# Shaping a minibinder against a phage protein

The target is a phage protein, and the starting design is a minibinder of 77 residues.

Target sequence: MQFKEIENPRGTMIQIDGHPFVFAPLSLGAVEKLLPALQGFQPNDVGTVIDVAHKSLKRNYPEISRDDVADLIYMDQLEEVMGAVMAVSGLKNKEAQEGGSGE

Starting binder sequence: SEEEKEARHKAFEEMAEKKLQKQKKGLHKQAAIVDEQFKNGEISEKEYIKRKNYIYLLIVLKYFQSALDILEFNANN

Computed backbone of the complex, before any changes:
Amino acid sequence: MQFKEIENPRGTMIQIDGHPFVFAPLSLGAVEKLLPALQGFQPNDVGTVIDVAHKSLKRNYPEISRDDVADLIYMDQLEEVMGAVMAVSGLKNKEAQEGGSGE
Amino acid sequence: SEEEKEARHKAFEEMAEKKLQKQKKGLHKQAAIVDEQFKNGEISEKEYIKRKNYIYLLIVLKYFQSALDILEFNANN
Repeated sequence: MQFKEIENPRGTMIQIDGHPFVFAPLSLGAVEKLLPALQGFQPNDVGTVIDVAHKSLKRNYPEISRDDVADLIYMDQLEEVMGAVMAVSGLKNKEAQEGGSGE
Repeated sequence: SEEEKEARHKAFEEMAEKKLQKQKKGLHKQAAIVDEQFKNGEISEKEYIKRKNYIYLLIVLKYFQSALDILEFNANN
């Protein structure tokens, strides 16, 4: 499955099935539209997760559909994907380091 | 002042991130327990997948809650 990537994609790259995908920051419009779904999210709502990922990927892969994203992302990748989308969107800081790992 | 506002936003984001990391550690620990139960034959593969998927979605819930807290704080401060 190939999707045409824009010139100079922005975001965080994640390997999915051995293929790189760059997850873009969410636009202000995307955040506005997602807000009710985020506020009402229950941990059986895979649809909202797909919507978040799609709104991110579509910025770098304009031809990618929601159904394509639903077929792309595995359940065990959700932490990595959601973490990347939120971090690059300024809705999550980078992981705080407790002492002992700084060098 | 702008400097005080930025400091408040940064402090809140750091607090929210620490809370998120603590919640994630607890959920990762639960996931490890489920892994051991399956490895030891205590639960079926169908039950293993069901429990793991639920934990994955609980982690997503914590990410969304944290993001919402940040958005609300920044809008009001």

The binder's second helix lies along a largely hydrophobic stretch of the target that includes Leu38, Phe41, Met75, Met82 and Met86. Its first helix adds polar contacts, with Lys24 and His28 both reaching the target's Glu79.

All structures and outcomes here are computed, with nothing measured in a lab. Each candidate is built on the best design so far, called the baseline, and compared with it.

## 1. Leu58 to Arg, Phe64 to Leu

The binder's Leu58 rests on target Pro43, while Phe64 sits among target side chains including Leu38, Phe41 and Met82. Following these changes, the binder is expected to bind far less tightly. No reliable bound arrangement emerges. Leucine may underfill the hydrophobic hollow, or arginine may suit the proline surface poorly.

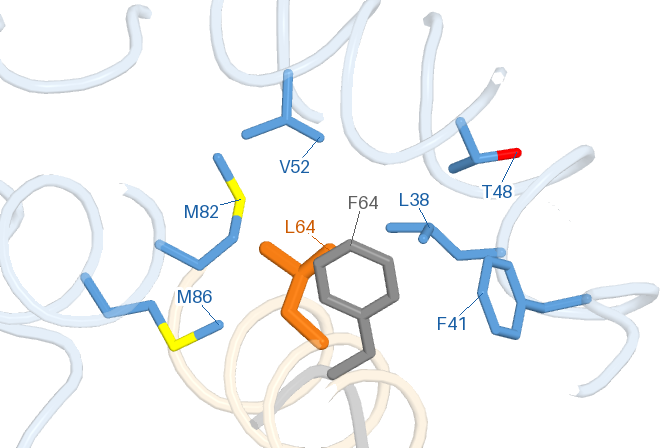
Binder Phe64 (gray) to Leu (orange), with target residues including Leu38, Phe41 and Met82 in blue. These views use one predicted model apiece and draw its polar contacts as dashes; the text goes by what most predictions agree on, which may be fewer bonds.

## 2. Val60 to Arg, Tyr63 to Arg

Binder Val60 touches the target's Phe41, Leu78 and Met82, and Tyr63 lies along the target helix from Glu79 to Met86. According to the prediction, the arginines make the binder far worse at holding the target. Its placement becomes uncertain, plausibly because burying charges against nonpolar side chains is costly.

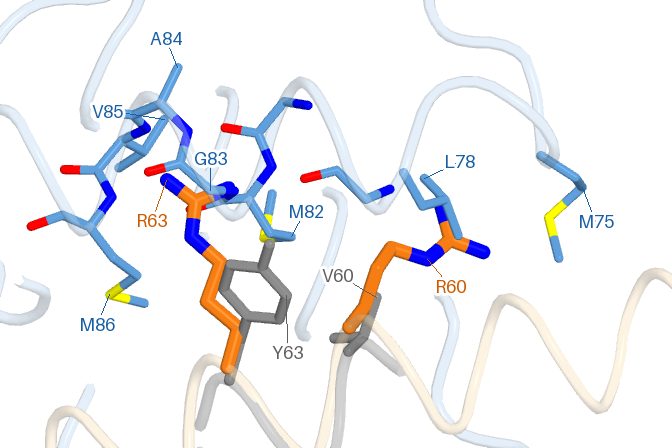
Binder Val60 to Arg and Tyr63 to Arg, overlaid on the baseline's pose near target Leu78, Glu79 and Met82.

## 3. Lys25 to His, Phe64 to Tyr

The binder's Lys25 has no steady partner, whereas Phe64 occupies the hollow by target Phe41. With both changes, predicted binding is much weaker, and the complex cannot be modelled with confidence. Burying tyrosine's hydroxyl is the likelier problem, though its effect is not isolated.

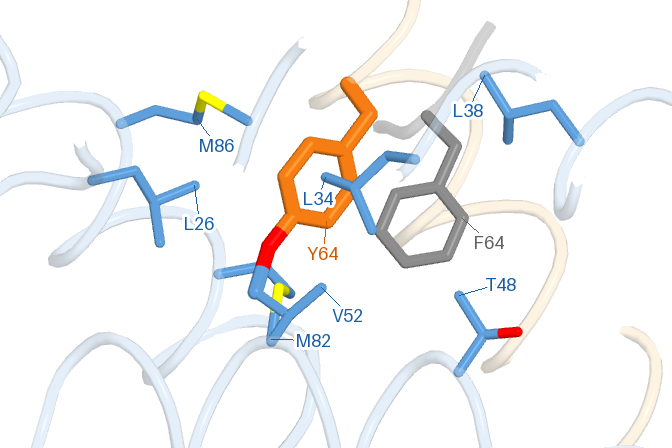
Binder Phe64 to Tyr, among target Leu38, Val52, Met82 and Met86.

## 4. Tyr56 to Phe, Leu61 to Tyr

Binder Tyr56 leans on target Met75 and Asp76, and Leu61 on target Phe41. This candidate is predicted to bind far less tightly. With no dependable structure, it is unclear whether removing a hydroxyl at 56 or adding bulk at 61 matters more.

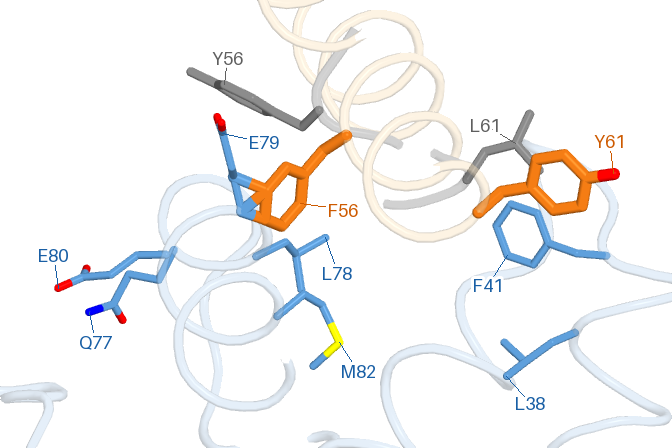
Binder Tyr56 to Phe and Leu61 to Tyr, with target Leu38, Phe41 and Leu78.

## 5. Tyr63 to Ile, Leu71 to Phe

The binder's Tyr63 covers target Glu79, Met82, Gly83, Met86 and Lys92, while Leu71 meets only target Leu91. In the prediction, these changes make the binder better at holding the target, and both enter the baseline.

Ile63 keeps the helix contacts but leaves Lys92, and Phe71 extends to target Val31 and Leu35. Binder Ala67 also gains target Met86. The larger ring may cover more hydrophobic surface while isoleucine lets the helices settle together, but neither change can be credited alone.

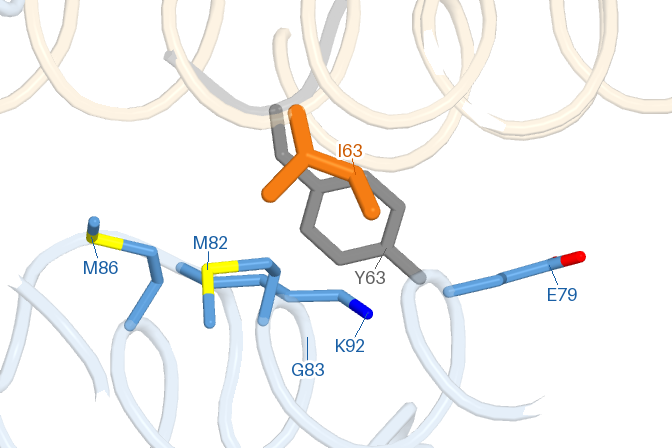
Binder Tyr63 to Ile, beside target Glu79, Met82, Gly83, Met86 and Lys92.

## 6. Leu57 to Ile, Ile63 to His

Binder Leu57 contacts target Pro43, Val46 and Met75, and Ile63 lies against target Met82 and Gly83. After these changes, the modelled binder binds much more weakly and has no clear position. Histidine may be too polar here, and isoleucine's branching near the backbone may fit poorly at 57.

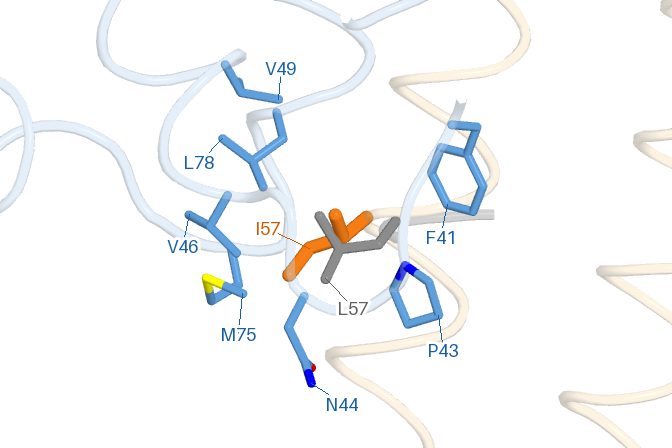
Binder Leu57 to Ile, near target Pro43, Val46 and Met75.

## 7. Phe64 to Tyr, Phe71 to Val

The binder's Phe64 nestles against target Leu38, Phe41, Met82 and Met86, and Phe71 against Val31, Leu35 and Leu91. The altered binder is expected to bind far less tightly. Its contacts are unresolved, but a buried hydroxyl at 64 and a shorter reach at 71 could both hurt.

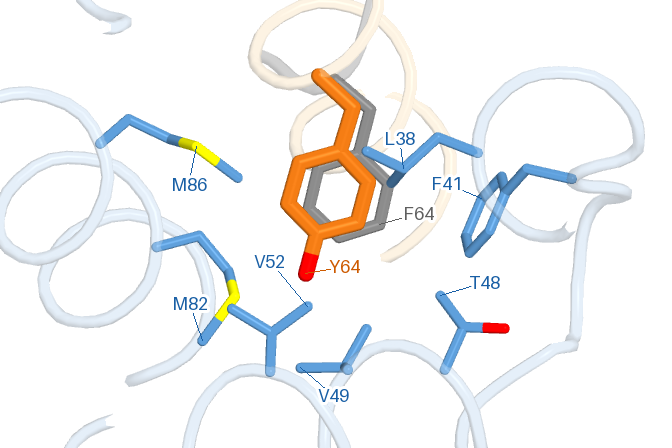
Binder Phe64 to Tyr, surrounded by target Leu38, Phe41, Met82 and Met86.

## 8. Leu57 to Phe, Val60 to Leu

Binder Leu57 and Val60 sit on neighbouring target patches, around Pro43 and Leu78 respectively. According to the prediction, enlarging both makes the binder far worse at holding the target. Phe57 adds target Phe41 and Asn44, and Leu60 adds Val49, but binder Leu58 loses Pro43 and Ile70 loses Lys92. The extra bulk may disturb how the whole helix sits.

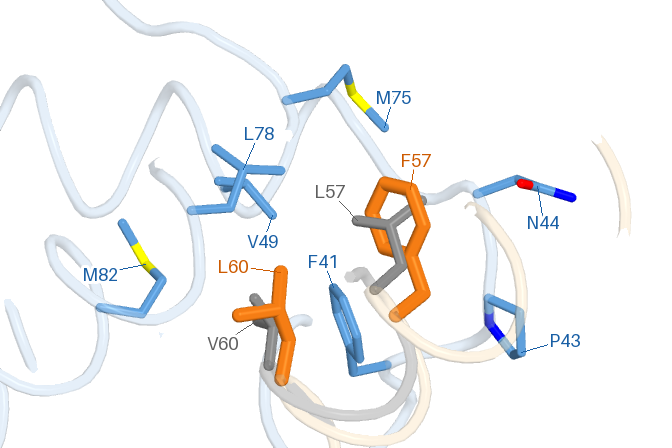
Binder Leu57 to Phe and Val60 to Leu, with target Phe41, Pro43, Val49 and Leu78.

## 9. Tyr56 to Val, Ala67 to Leu

The binder's Tyr56 touches target Met75 and Asp76, and Ala67 touches Met86 and Leu91. Following these changes, computed binding is much weaker. Val56 trades the old partners for target Leu78, and Leu67 keeps only Met86. Losing the ring's coverage of Met75 is one plausible cause.

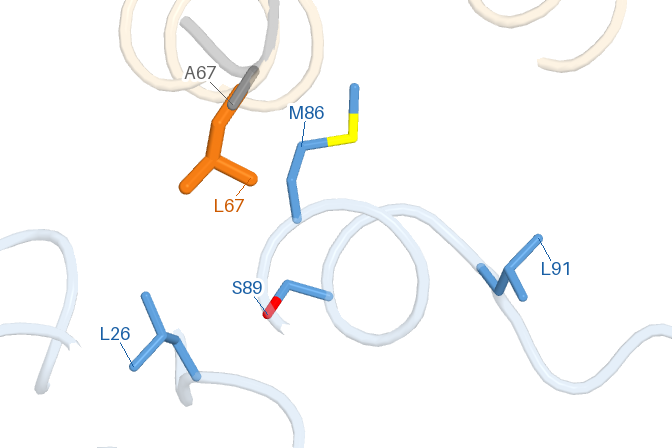
Binder Ala67 to Leu, near target Met86, Ser89 and Leu91.

## 10. Asn53 to Asp, Ile63 to Asn

Binder Asn53 rests on target Met75, and Ile63 on the helix bearing Met82 and Met86. This pair is predicted to leave the binder far less tightly bound, with no trustworthy placement. Asparagine probably gives up hydrophobic packing, and aspartate's charge may add a penalty.

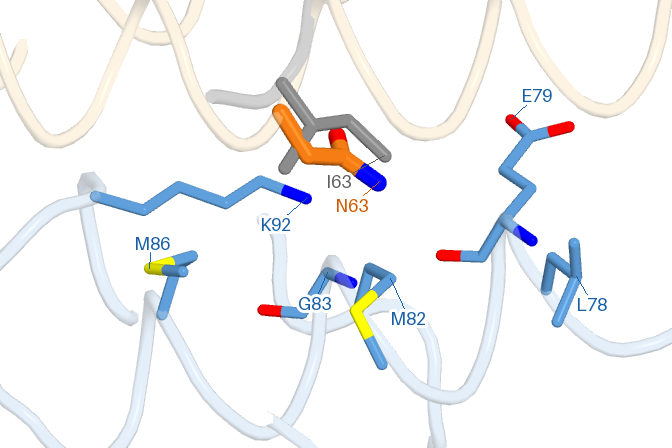
Binder Ile63 to Asn, overlaid on the baseline's pose beside target Met82, Gly83 and Met86.

## 11. Glu14 to Asp, Asn53 to Phe

The binder's Glu14 lies near the similarly charged target Glu95, while Asn53 meets target Met75. The prediction has this candidate holding the target less well. Asp14 has no steady partner. Phe53 touches target Val46 and Met75 while binder Leu57 loses both, suggesting that the ring displaces a useful neighbour.

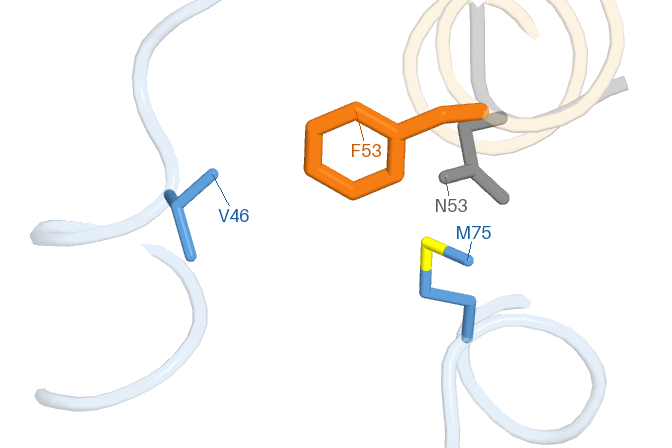
Binder Asn53 to Phe, with target Val46 and Met75.

## 12. Leu57 to Glu, Ile70 to Asp

Binder Leu57 sits among target Pro43, Val46 and Met75, and Ile70 against Leu91 and Lys92. With both made acidic, the binder is modelled as binding more weakly. Glu57 hydrogen-bonds to the target's Asn44 backbone and Asp70 forms a salt bridge with Lys92, but they give up Val46 and Leu91. The polar bonds apparently do not repay the lost packing.

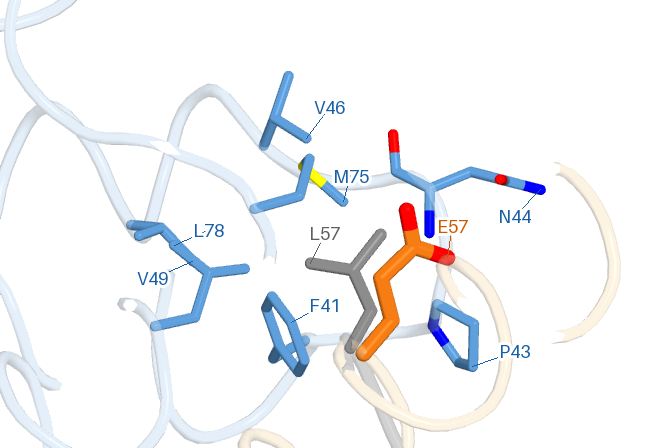
Binder Leu57 to Glu, near target Pro43, Asn44, Val46 and Met75.

## 13. Ala67 to Tyr, Asn74 to Arg

The binder's Ala67 contacts target Met86 and Leu91, while Asn74 just grazes Gly90. The candidate is expected to bind about as tightly as the baseline, which stays unchanged. Tyr67 keeps Met86 and Arg74 picks up Leu91, which binder positions 67 and 71 both lose. Gains and losses may cancel.

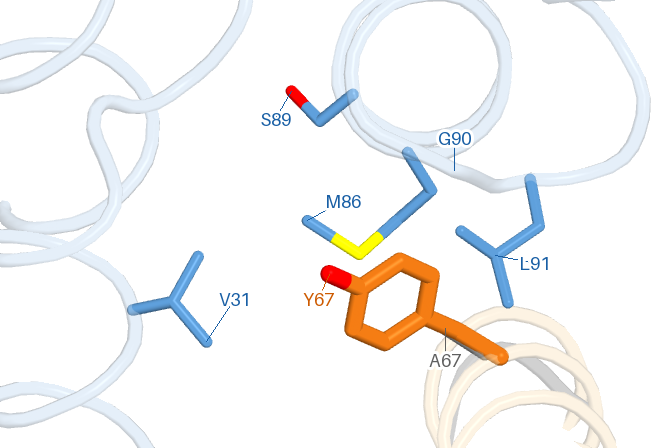
Binder Ala67 to Tyr, beside target Met86, Gly90 and Leu91.

## 14. Val60 to Asp, Phe64 to Val

Binder Val60 and Phe64 both press on target Phe41 and Met82. According to the prediction, replacing them makes the binder far worse at holding the target. No convincing complex results, probably because the hydrophobic centre both gains a charge and loses a large ring.

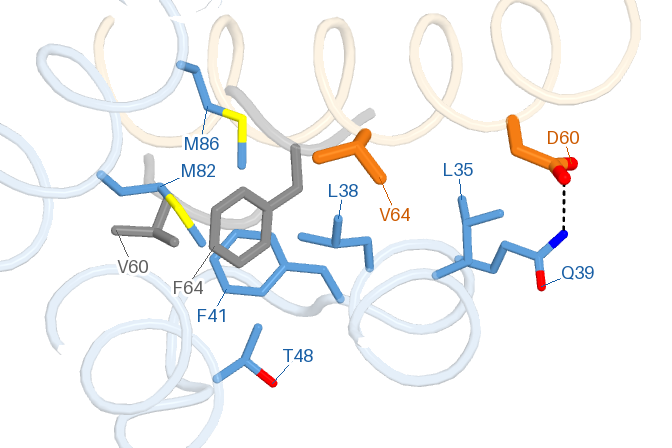
Binder Val60 to Asp and Phe64 to Val, with target Leu38, Phe41, Met82 and Met86.

## 15. Ile63 to Lys, Ser66 to Thr

The binder's Ile63 spans target Glu79 to Met86, and Ser66 only brushes Leu91. After these changes, predicted binding is much weaker and the binder's position is uncertain. Despite the acidic Glu79 nearby, lysine seems to suit this spot as poorly as arginine, histidine and asparagine, though each comes with a second change.

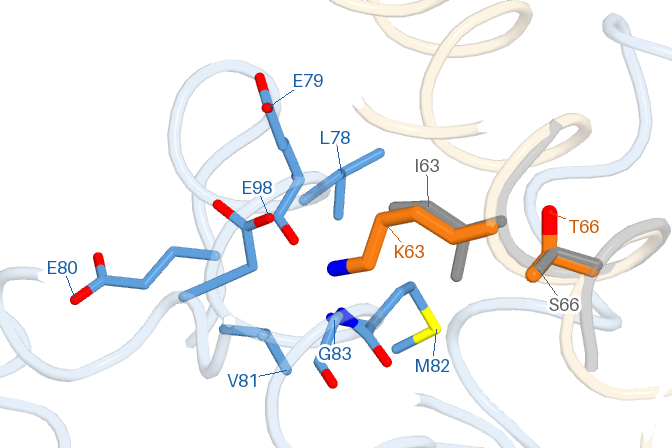
Binder Ile63 to Lys and Ser66 to Thr, overlaid on the baseline's pose near target Glu79, Met82 and Gly83.

## 16. Glu13 to Asp, Asn74 to Arg

Binder Glu13 skims target Gly90 and Asn93, and Asn74 lightly meets Gly90. Following these changes, the binder is expected to bind more tightly, and both are carried into the baseline.

Asp13 hardly reaches Asn93, but Arg74 hydrogen-bonds to the Gly90 backbone. Binder Glu17 gains a salt bridge with target Lys92, which Ile70 no longer touches. These polar links may secure the target's loop. Arg74 brings no net gain alongside Tyr67 in candidate 13, so any benefit from it may depend on its neighbours.

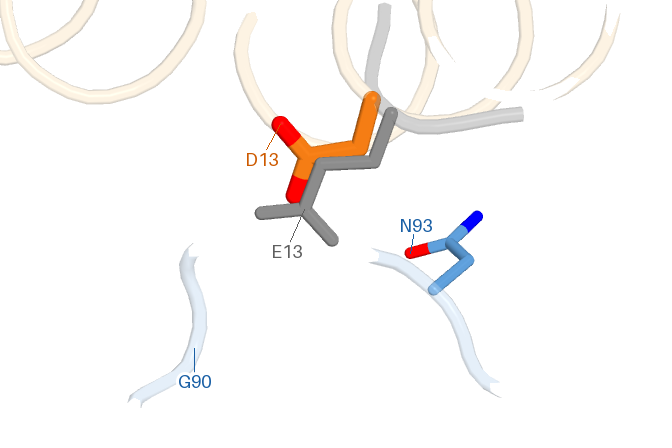
Binder Glu13 to Asp, with target Gly90 and Asn93.

## 17. Ala67 to Gly, Leu68 to Phe

The binder's Ala67 rests on target Met86 and Leu91, and Leu68 on Leu38 and Gln39. In the prediction, this pair makes the binder worse at holding the target. Gly67 scarcely reaches its partners, and Phe68 swaps Leu38 for Leu35. Glycine may cost both packing and helix stability, though the shifted contact at 68 could also matter.

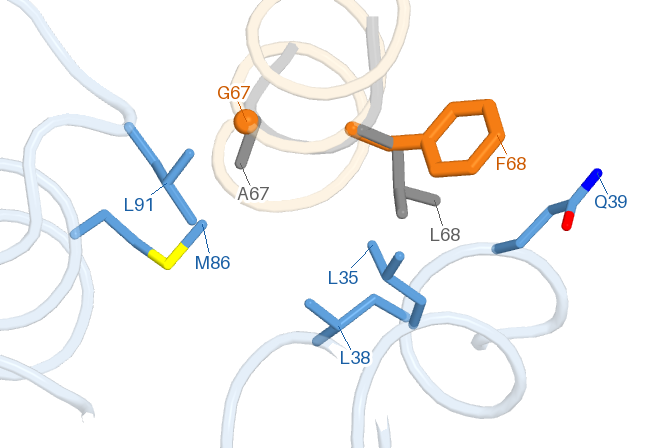
Binder Ala67 to Gly and Leu68 to Phe, with target Leu35, Leu38, Gln39, Met86 and Leu91.

## 18. Gln21 to Lys, Asn53 to Arg

Binder Gln21 lies against target Glu95, and Asn53 against Met75. With these changes, computed binding is weaker. Lys21 finds no steady partner despite the nearby acid, while Arg53 stays on Met75. The lost Glu95 contact may contribute, but the contacts do not settle the cause.

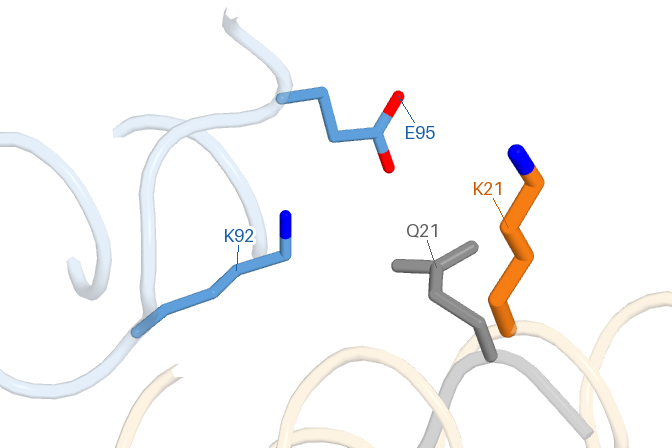
Binder Gln21 to Lys, near target Lys92 and Glu95.

## What this target wants

Candidate 16 is the best design overall and is predicted to bind far better than the start. It carries Glu13 to Asp, Tyr63 to Ile, Leu71 to Phe and Asn74 to Arg.

Final binder sequence: SEEEKEARHKAFDEMAEKKLQKQKKGLHKQAAIVDEQFKNGEISEKEYIKRKNYIYLLIVLKIFQSALDIFEFRANN

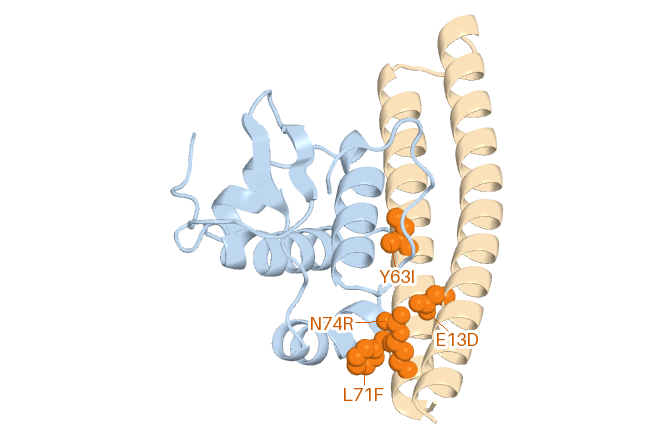
The whole final complex, with the target in pale blue, the binder in pale orange and side chains that differ from the start as orange spheres.

Because the changes come in pairs, preferences at single positions are inferences. The predictions favor a closely fitted hydrophobic face on the binder's second helix: leucine at 57, compact valine at 60, isoleucine at 63, and phenylalanine at 64 in the hollow lined by target Leu38, Phe41, Met82 and Met86. Binder Tyr56, Leu61, Ala67 and Leu68 flank this core, and phenylalanine at 71 extends it to target Val31 and Leu35.

Around the rim, the predictions favor polar partners: binder Glu17 for target Lys92, binder Lys24 and His28 for target Glu79, and binder Arg74 for the target's Gly90 backbone.

They disfavor charged or polar side chains at binder positions 57, 60 and 63, a hydroxyl or a smaller side chain at 64, and enlarging 57 and 60 together. A new contact or salt bridge appears to be worth little when it comes at the expense of the existing hydrophobic fit.